The target is a DUF7426 domain-containing protein from Rhodococcus, and the sequence used may be just one domain of it.

Target sequence: MATELDDLSLHLDPSLYLPIRGTVYEITAPTITEADRIRELIWAKPLGAEELHDEIVTMLGASHAKMAADGVLSPERDHAGMTALVHFGASAILGRAYWEFEHLASRIDIAALIAGLEKS

The binder is a 125-residue nanobody, numbered sequentially along its chain rather than by an antibody scheme.

Starting sequence: QVQLVESGGGSVQAGGSLRLSCAASGTLNGFFIVGWFRQAPGKEREGVAALFIIDQKTYYADSVKGRFTVSLDNAKNTVYLQMNSLKPEDTALYYCAAIDLSFADSSTGGLYLYWGQGTQVTVSA

Co-folded model of the target and the binder:
Amino acid sequence: MATELDDLSLHLDPSLYLPIRGTVYEITAPTITEADRIRELIWAKPLGAEELHDEIVTMLGASHAKMAADGVLSPERDHAGMTALVHFGASAILGRAYWEFEHLASRIDIAALIAGLEKS
Amino acid sequence: QVQLVESGGGSVQAGGSLRLSCAASGTLNGFFIVGWFRQAPGKEREGVAALFIIDQKTYYADSVKGRFTVSLDNAKNTVYLQMNSLKPEDTALYYCAAIDLSFADSSTGGLYLYWGQGTQVTVSA
């Protein structure tokens, strides 16, 4: 038997942290099975509004209830859930692009945004 | 490899309308975002409108808000740009571009951004 490494929890925090009006919401990473399902979902046809809402609520998990108690607005909750779906279902780079897009789109250069993300 | 082909450009008088099409050679379900860009002679390329495929959320440059509408026909693998109330300042070569979701693991460090060849829009005073 060669080597046993330290528990990964000492070295990796897989959560996504989304600040909304000064409060940071932790989105727990999905399991392998759930992440694979989300990845397939994202490659599928665009979802209807009801199905997308259900996926957002599921993705937010325990933080959905916390957001509700804190008075988070429904567009804010939706944006956070969509960001998490993209983050865990596609990539962290695309999740950040989704999170920041409206702010950066007012600067009119989507291609520069993507190039900037690749550089970092 | 997916190809994007723009069509629908042409010449119109100010106040007129045109609808541009961006047809993909394969399914658009594999894309993250499809956007419209334009470049006038002697000017820098600028973003015009964008649509996220997953939720169809749309964004517009301030200069075109209320006049241009981007939409998706998923069955035809086509994104449209409806341009109304056209102005001479809208004269440009219009491109569509798309980002491929299949690059979810960035081990190569880059994103694939697919560009069309462009379609000319000319608006006369």

The site is a largely helical, hydrophobic surface that includes target Ile42, Trp43, Met82, Leu94, Tyr98, Phe101 and Ile110, bordered by a loop around target Pro46. All structures and effects on binding described here come from computation, not experiment. Each variant is built on and compared with the best design so far, the incumbent.

## Variant 1

Gly30→Asn/Ile33→Leu alters CDR1, where the glycine grazes target Trp43 and the isoleucine rests on target Phe101. This is a better predicted binder and becomes the incumbent. Asn30 makes no lasting contact, Leu33 stays on target Phe101, and binder Leu111 gains target Ile93 and Leu94. The extra hydrophobic packing may explain the gain, though neither change can be credited alone.

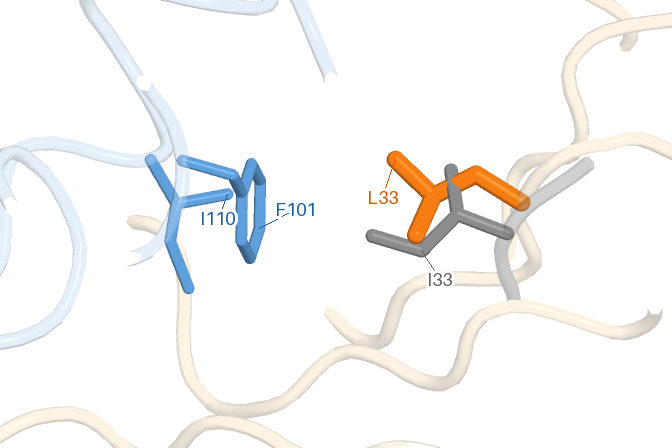
Ile33→Leu beside target Phe101 and Ile110, with the old side chain gray, the new one orange and target residues blue. Only one of the repeated predictions is pictured each time, with dashes for its possible hydrogen bonds; the discussion ignores those that don't recur across predictions.

## Variant 2

Phe103→Ser/Ala104→Thr changes CDR3. The phenylalanine has no stable partner, while the alanine lies against target Leu94. Predicted affinity increases, and both changes are carried forward. Ser103 takes over target Leu94 and forms a backbone hydrogen bond to target Ser91, while Thr104 only brushes the surface. Binder Asp105 gains target Ile93, and binder Leu111 leaves target Leu94. Shedding an idle aromatic ring plausibly lets the loop settle closer.

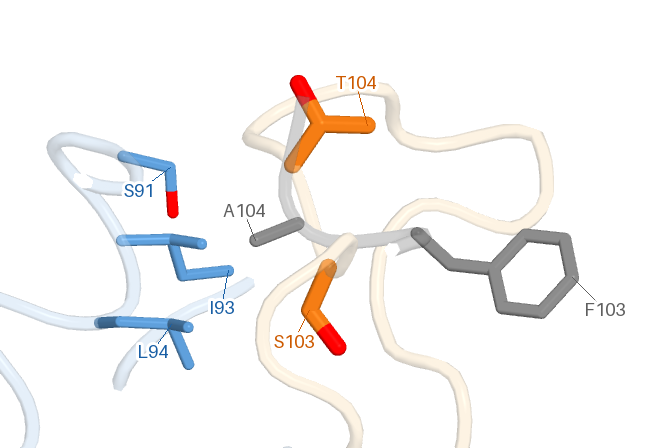
Phe103→Ser/Ala104→Thr near target Ser91, Ile93 and Leu94.

## Variant 3

Gln56→Trp/Lys57→Tyr puts aromatics into CDR2. The glutamine skims target Pro46, and the lysine skims target His79, Tyr98 and Glu102. Predicted binding is far weaker, so the incumbent stands. No reliable pose emerges, leaving no contacts to interpret, but added bulk or lost positive charge near the glutamate could be responsible.

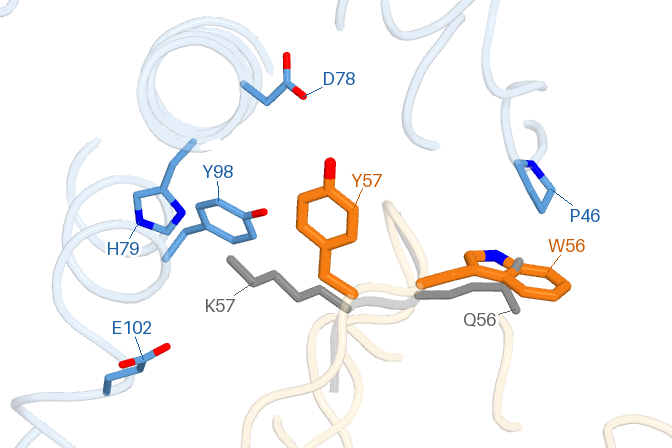
Gln56→Trp/Lys57→Tyr with target Pro46, His79, Tyr98 and Glu102.

## Variant 4

Phe52→Arg/Leu101→Ala replaces a CDR2 ring lying on target Tyr98 and Phe101 and a CDR3 leucine lying on target Ile42 and Trp43. The result is a much poorer predicted binder and is dropped. Arg52 keeps only the tyrosine and Ala101 only the tryptophan. The binder shifts, breaking the backbone hydrogen bonds from its Ile54 to target Leu47 and its Ser103 to target Ser91. A charge probably suits this aromatic patch badly, though either change may contribute.

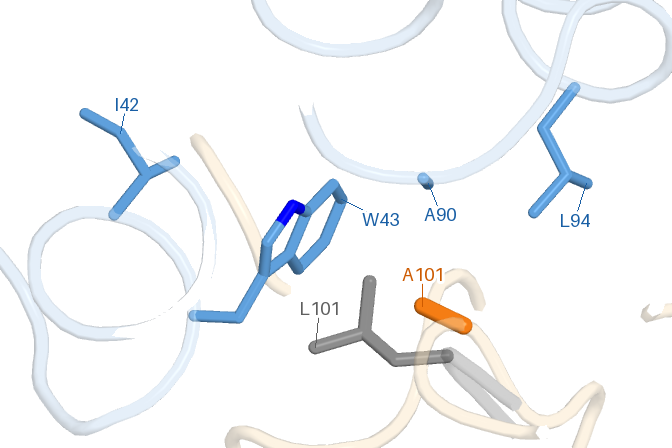
Leu101→Ala beside target Ile42, Trp43 and Leu94.

## Variant 5

In Asp55→Glu/Asp105→Ser, the first aspartate, in CDR2, contacts target Met82 and hydrogen-bonds to target Tyr98; the second, in CDR3, leans on target Ile93. Predicted affinity decreases sharply, and neither change is kept. Glu55 preserves its contacts and adds target Leu52, Ser105 loosens from target Ile93, and binder Asn74 loses target Pro46. These small differences do not explain so large a drop.

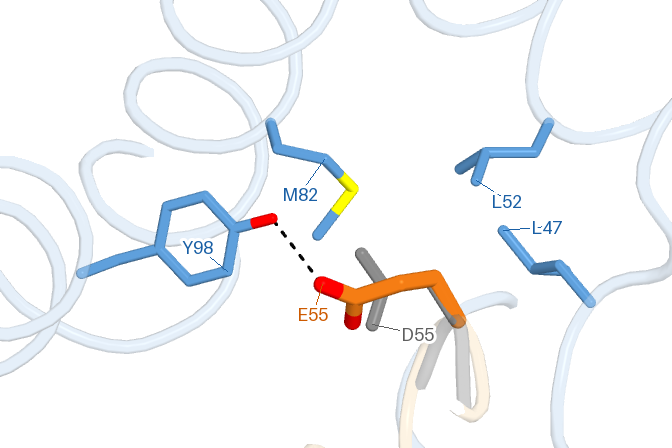
Asp55→Glu among target Leu47, Leu52, Met82 and Tyr98.

## Variant 6

Leu101→Ser/Asp105→Thr changes the CDR3 residues that meet target Ile42 and Trp43, and target Ile93, respectively. Predicted binding is weaker, and the incumbent remains. Ser101 reaches only the tryptophan, Thr105 has no firm contact, and the backbone bonds to target Leu47 and Ser91 disappear. A polar hydroxyl at binder position 101 may be a poor match for its greasy surroundings.

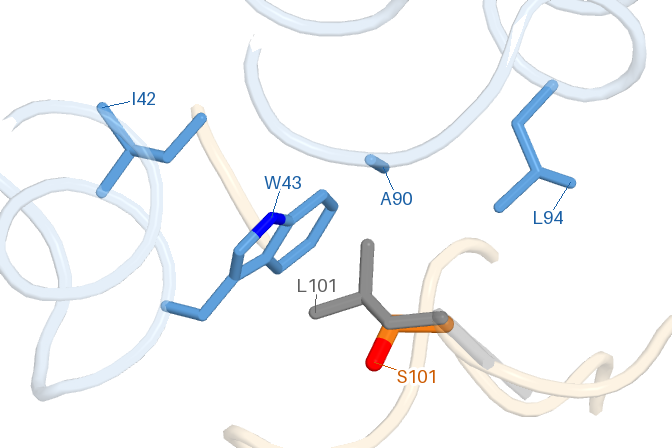
Leu101→Ser near target Ile42, Trp43 and Leu94.

## Variant 7

Ala50→Leu/Asp105→Gly enlarges a CDR2 residue touching target Phe101 and removes the side chain resting on target Ile93. This poorer predicted binder is set aside. Leu50 adds target Ile108, but Gly105 merely grazes target Ser91, and binder Ser103 loses target Leu94. Crowding at the leucine or a floppier CDR3 could outweigh the added contact.

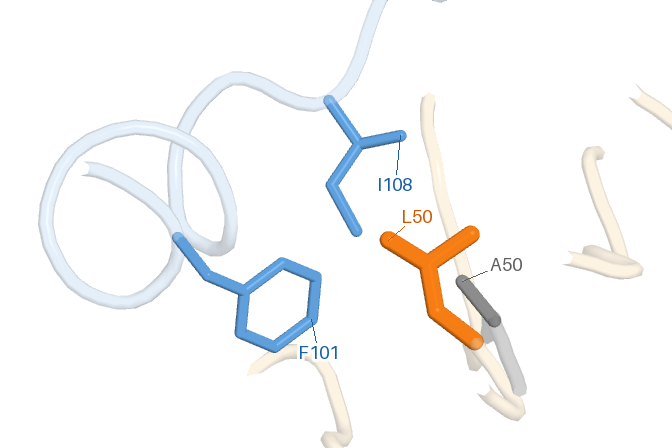
Ala50→Leu next to target Phe101 and Ile108.

## Variant 8

Phe32→Val/Leu113→Gly shrinks two side chains. The CDR1 phenylalanine nestles among target Val86, Leu94, Ala97 and Tyr98, whereas the CDR3 leucine only brushes target Ile114. Predicted affinity falls steeply, and the pair is discarded. Val32 holds none of those partners, the binder moves, and its Asn29 lets go of target Ala44 and Lys45. Valine is probably too short to fill the hollow, although the glycine may also cost something.

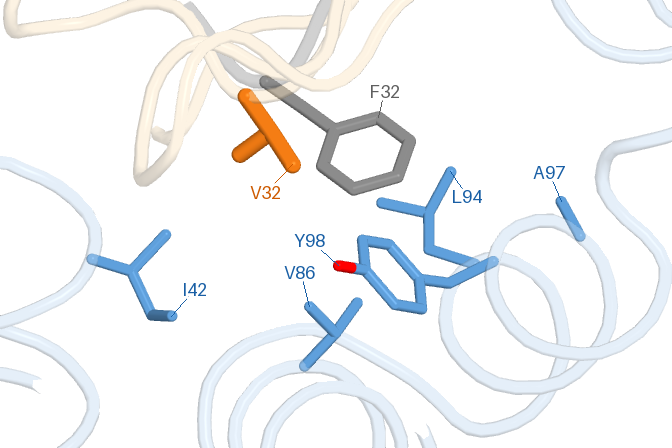
Phe32→Val amid target Val86, Leu94, Ala97 and Tyr98.

## Variant 9

Asp105→Ser/Leu113→Ile changes residues that contact target Ile93 and, faintly, target Ile114. Predicted binding is essentially unchanged, so the incumbent is retained. Ser105 keeps a light touch, Ile113 has no consistent partner, and binder Asp55 gains target Leu52. Since the serine is tolerated here, the longer Glu55 is the likelier cause of variant 5's decline.

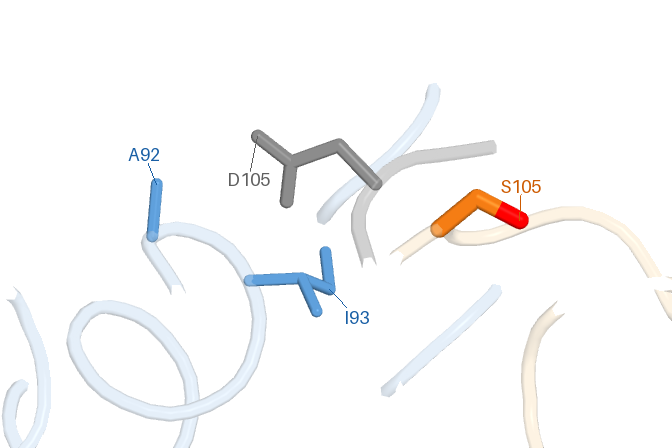
Asp105→Ser beside target Ala92 and Ile93.

## Variant 10

Ile53→Leu/Leu101→Ser alters a CDR2 residue grazing target Pro46 and the leucine against target Ile42 and Trp43. It is a far poorer predicted binder and goes no further. Leu53 still grazes the proline, and Ser101 keeps only the tryptophan. Binder Asn29 loses packing with target Ala44, binder Phe32 loses target Ala97, and the backbone bond to target Leu47 breaks. The drop exceeds variant 6's, hinting that Ile53 helps shape CDR2.

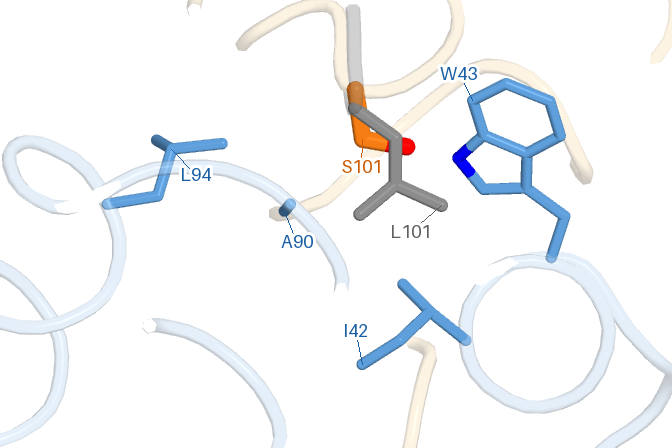
Leu101→Ser with target Ile42, Trp43 and Leu94.

## Variant 11

Ala50→Gly/Phe52→Trp changes two residues that share target Phe101, the second also touching target Tyr98. Predicted binding is much weaker, and the incumbent stays. Neither new residue holds target Phe101. In a shifted pose, Trp52 lies on target Ala97 and Tyr98, both of which binder Phe32 loses, and the bond to target Leu47 goes too. The larger ring seems to displace its neighbour.

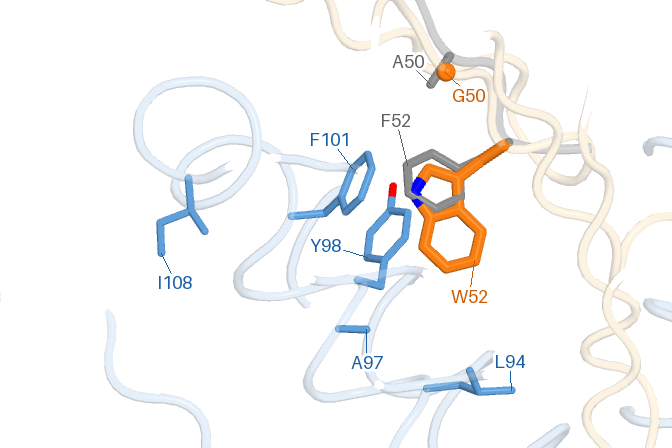
Ala50→Gly/Phe52→Trp near target Ala97, Tyr98 and Phe101.

## Variant 12

With Tyr59→Trp/Asp100→Asn, the CDR2 tyrosine being replaced covers target Phe101, Glu102 and Ala105, while the CDR3 aspartate skims target Trp43 and Leu94. Predicted affinity decreases greatly, and both changes are dropped. Trp59 trades target Glu102 for target Ile110 and hydrogen-bonds to the backbone of target Ala105; Asn100 has no steady partner. The binder repositions, and its Asn29 and Phe32 lose contacts, suggesting that local gains come at CDR1's expense.

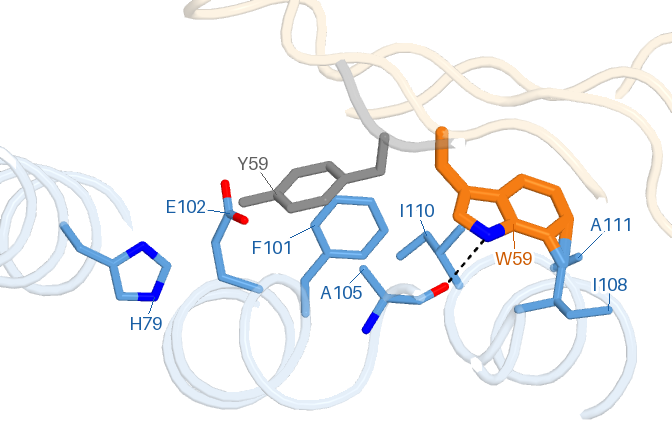
Tyr59→Trp with target Phe101, Glu102, Ala105 and Ile110.

## Variant 13

Leu101→His/Leu113→Ile replaces the leucine on target Ile42 and Trp43 and the one brushing target Ile114. Predicted binding weakens, leaving the incumbent in place. His101 touches only the tryptophan, Ile113 settles on target Ile114, and a shift in pose removes the backbone bonds to target Leu47 and Ser91. Ile113 was tolerated in variant 9, so the polar histidine is the likelier problem.

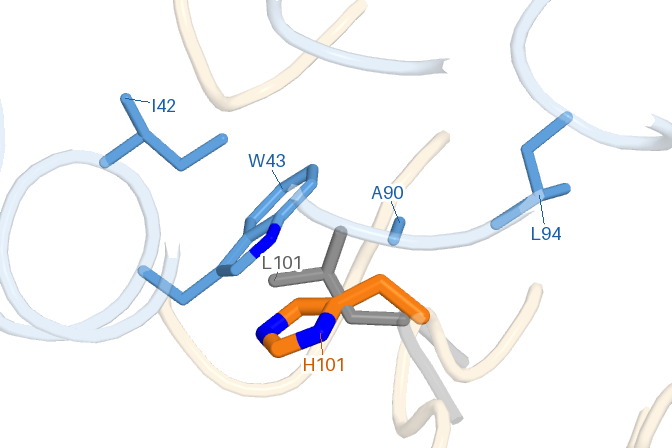
Leu101→His beside target Ile42, Trp43 and Leu94.

## Variant 14

Ala50→Arg/Ile54→Tyr enlarges two CDR2 residues. The alanine touches target Phe101; the isoleucine sits against target Ile42 and Met82 and makes the backbone bond to target Leu47. This much poorer predicted binder is not kept. Its placement cannot be modelled with confidence, but either bulky, polar replacement might overfill a snug hydrophobic space.

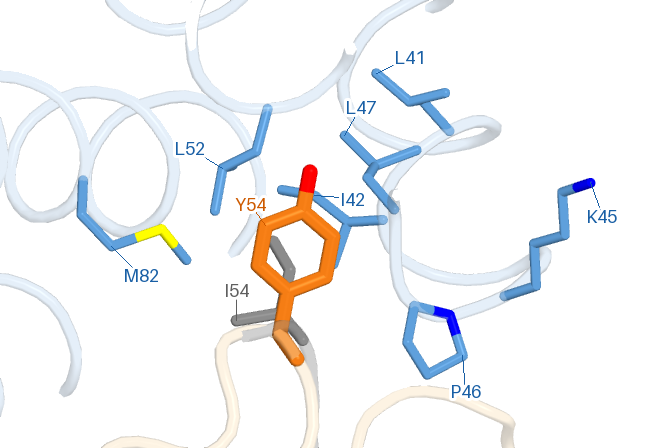
Ile54→Tyr among target Ile42, Leu47 and Met82.

## Variant 15

Tyr59→Trp/Leu113→Gln changes the ring over target Phe101, Glu102 and Ala105 and the leucine near target Ile114. Predicted affinity decreases, and the incumbent holds. Trp59 again loses target Glu102, Gln113 finds no regular partner, and binder Asp105 leaves target Ile93. Both Trp59 variants shift the pose, which suggests that tyrosine fits better.

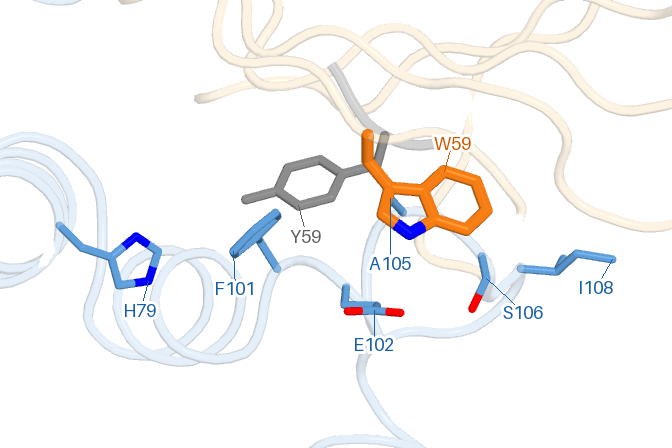
Tyr59→Trp beside target Phe101, Glu102 and Ala105.

## Variant 16

Leu101→Pro/Gly109→Ala changes the leucine on target Ile42 and Trp43 and a CDR3 glycine with no stable contact. Predicted binding is stronger, and this becomes the incumbent. Pro101 bridges target Trp43 and Leu94, Ala109 meets target Ile93, and binder Ala50, Leu72 and Ile99 gain contacts, while binder Ser103 and Asp105 lose theirs. Both changes may stiffen CDR3, and their shares cannot be separated. Proline also gives up target Ile42, but unlike the alanine, serine and histidine variants, this one preserves the backbone bond to target Leu47.

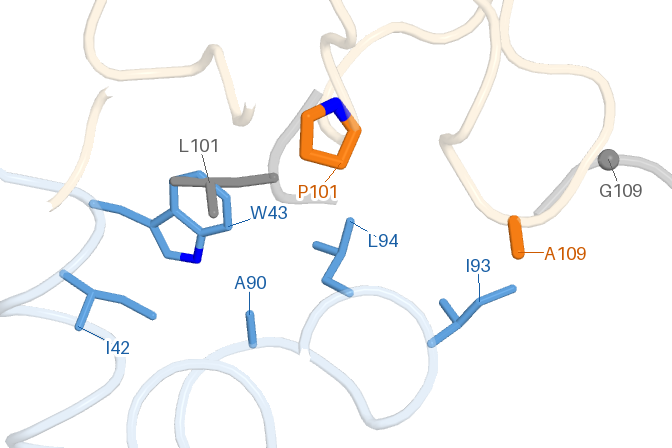
Leu101→Pro/Gly109→Ala with target Ile42, Trp43, Ile93 and Leu94.

## The resulting design

Variant 16 is the overall best, a far better predicted binder than the start, with a confidently modelled interface. It carries Gly30→Asn/Ile33→Leu/Leu101→Pro/Phe103→Ser/Ala104→Thr/Gly109→Ala.

Final sequence: QVQLVESGGGSVQAGGSLRLSCAASGTLNNFFLVGWFRQAPGKEREGVAALFIIDQKTYYADSVKGRFTVSLDNAKNTVYLQMNSLKPEDTALYYCAAIDPSSTDSSTAGLYLYWGQGTQVTVSA

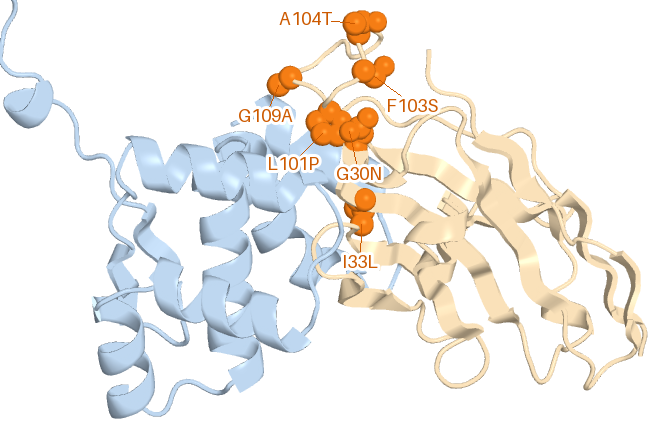
The whole final complex, with the target pale blue, the binder pale orange and side chains that differ from the start as orange spheres.

## What this target wants

The predictions favor a closely fitted hydrophobic core, though paired changes make each position's role an inference. Binder Phe32 fills the hollow beside target Val86 and Leu94, while binder Phe52 and Tyr59 supply medium-sized rings against target Phe101, with Leu33 and a small Ala50 alongside. Binder Ile54 provides aliphatic packing on target Ile42 and Met82 and a backbone bond to target Leu47.

Among polar contacts, the models favor a short binder Asp55 bonding to target Tyr98, and in the final design binder Lys57 forms a salt bridge with target Glu102. In CDR3 they favor nonpolar packing: binder Pro101 on target Trp43 and Leu94, Ala109 on target Ile93, and Ile99 and Leu111 on target Ile114.

The predictions argue against shrinking binder Phe32, putting polar side chains at binder position 101, and adding arginine or larger aromatics to CDR2. Extra contacts do not ensure stronger predicted binding, and every variant whose pose shifts is a poorer predicted binder.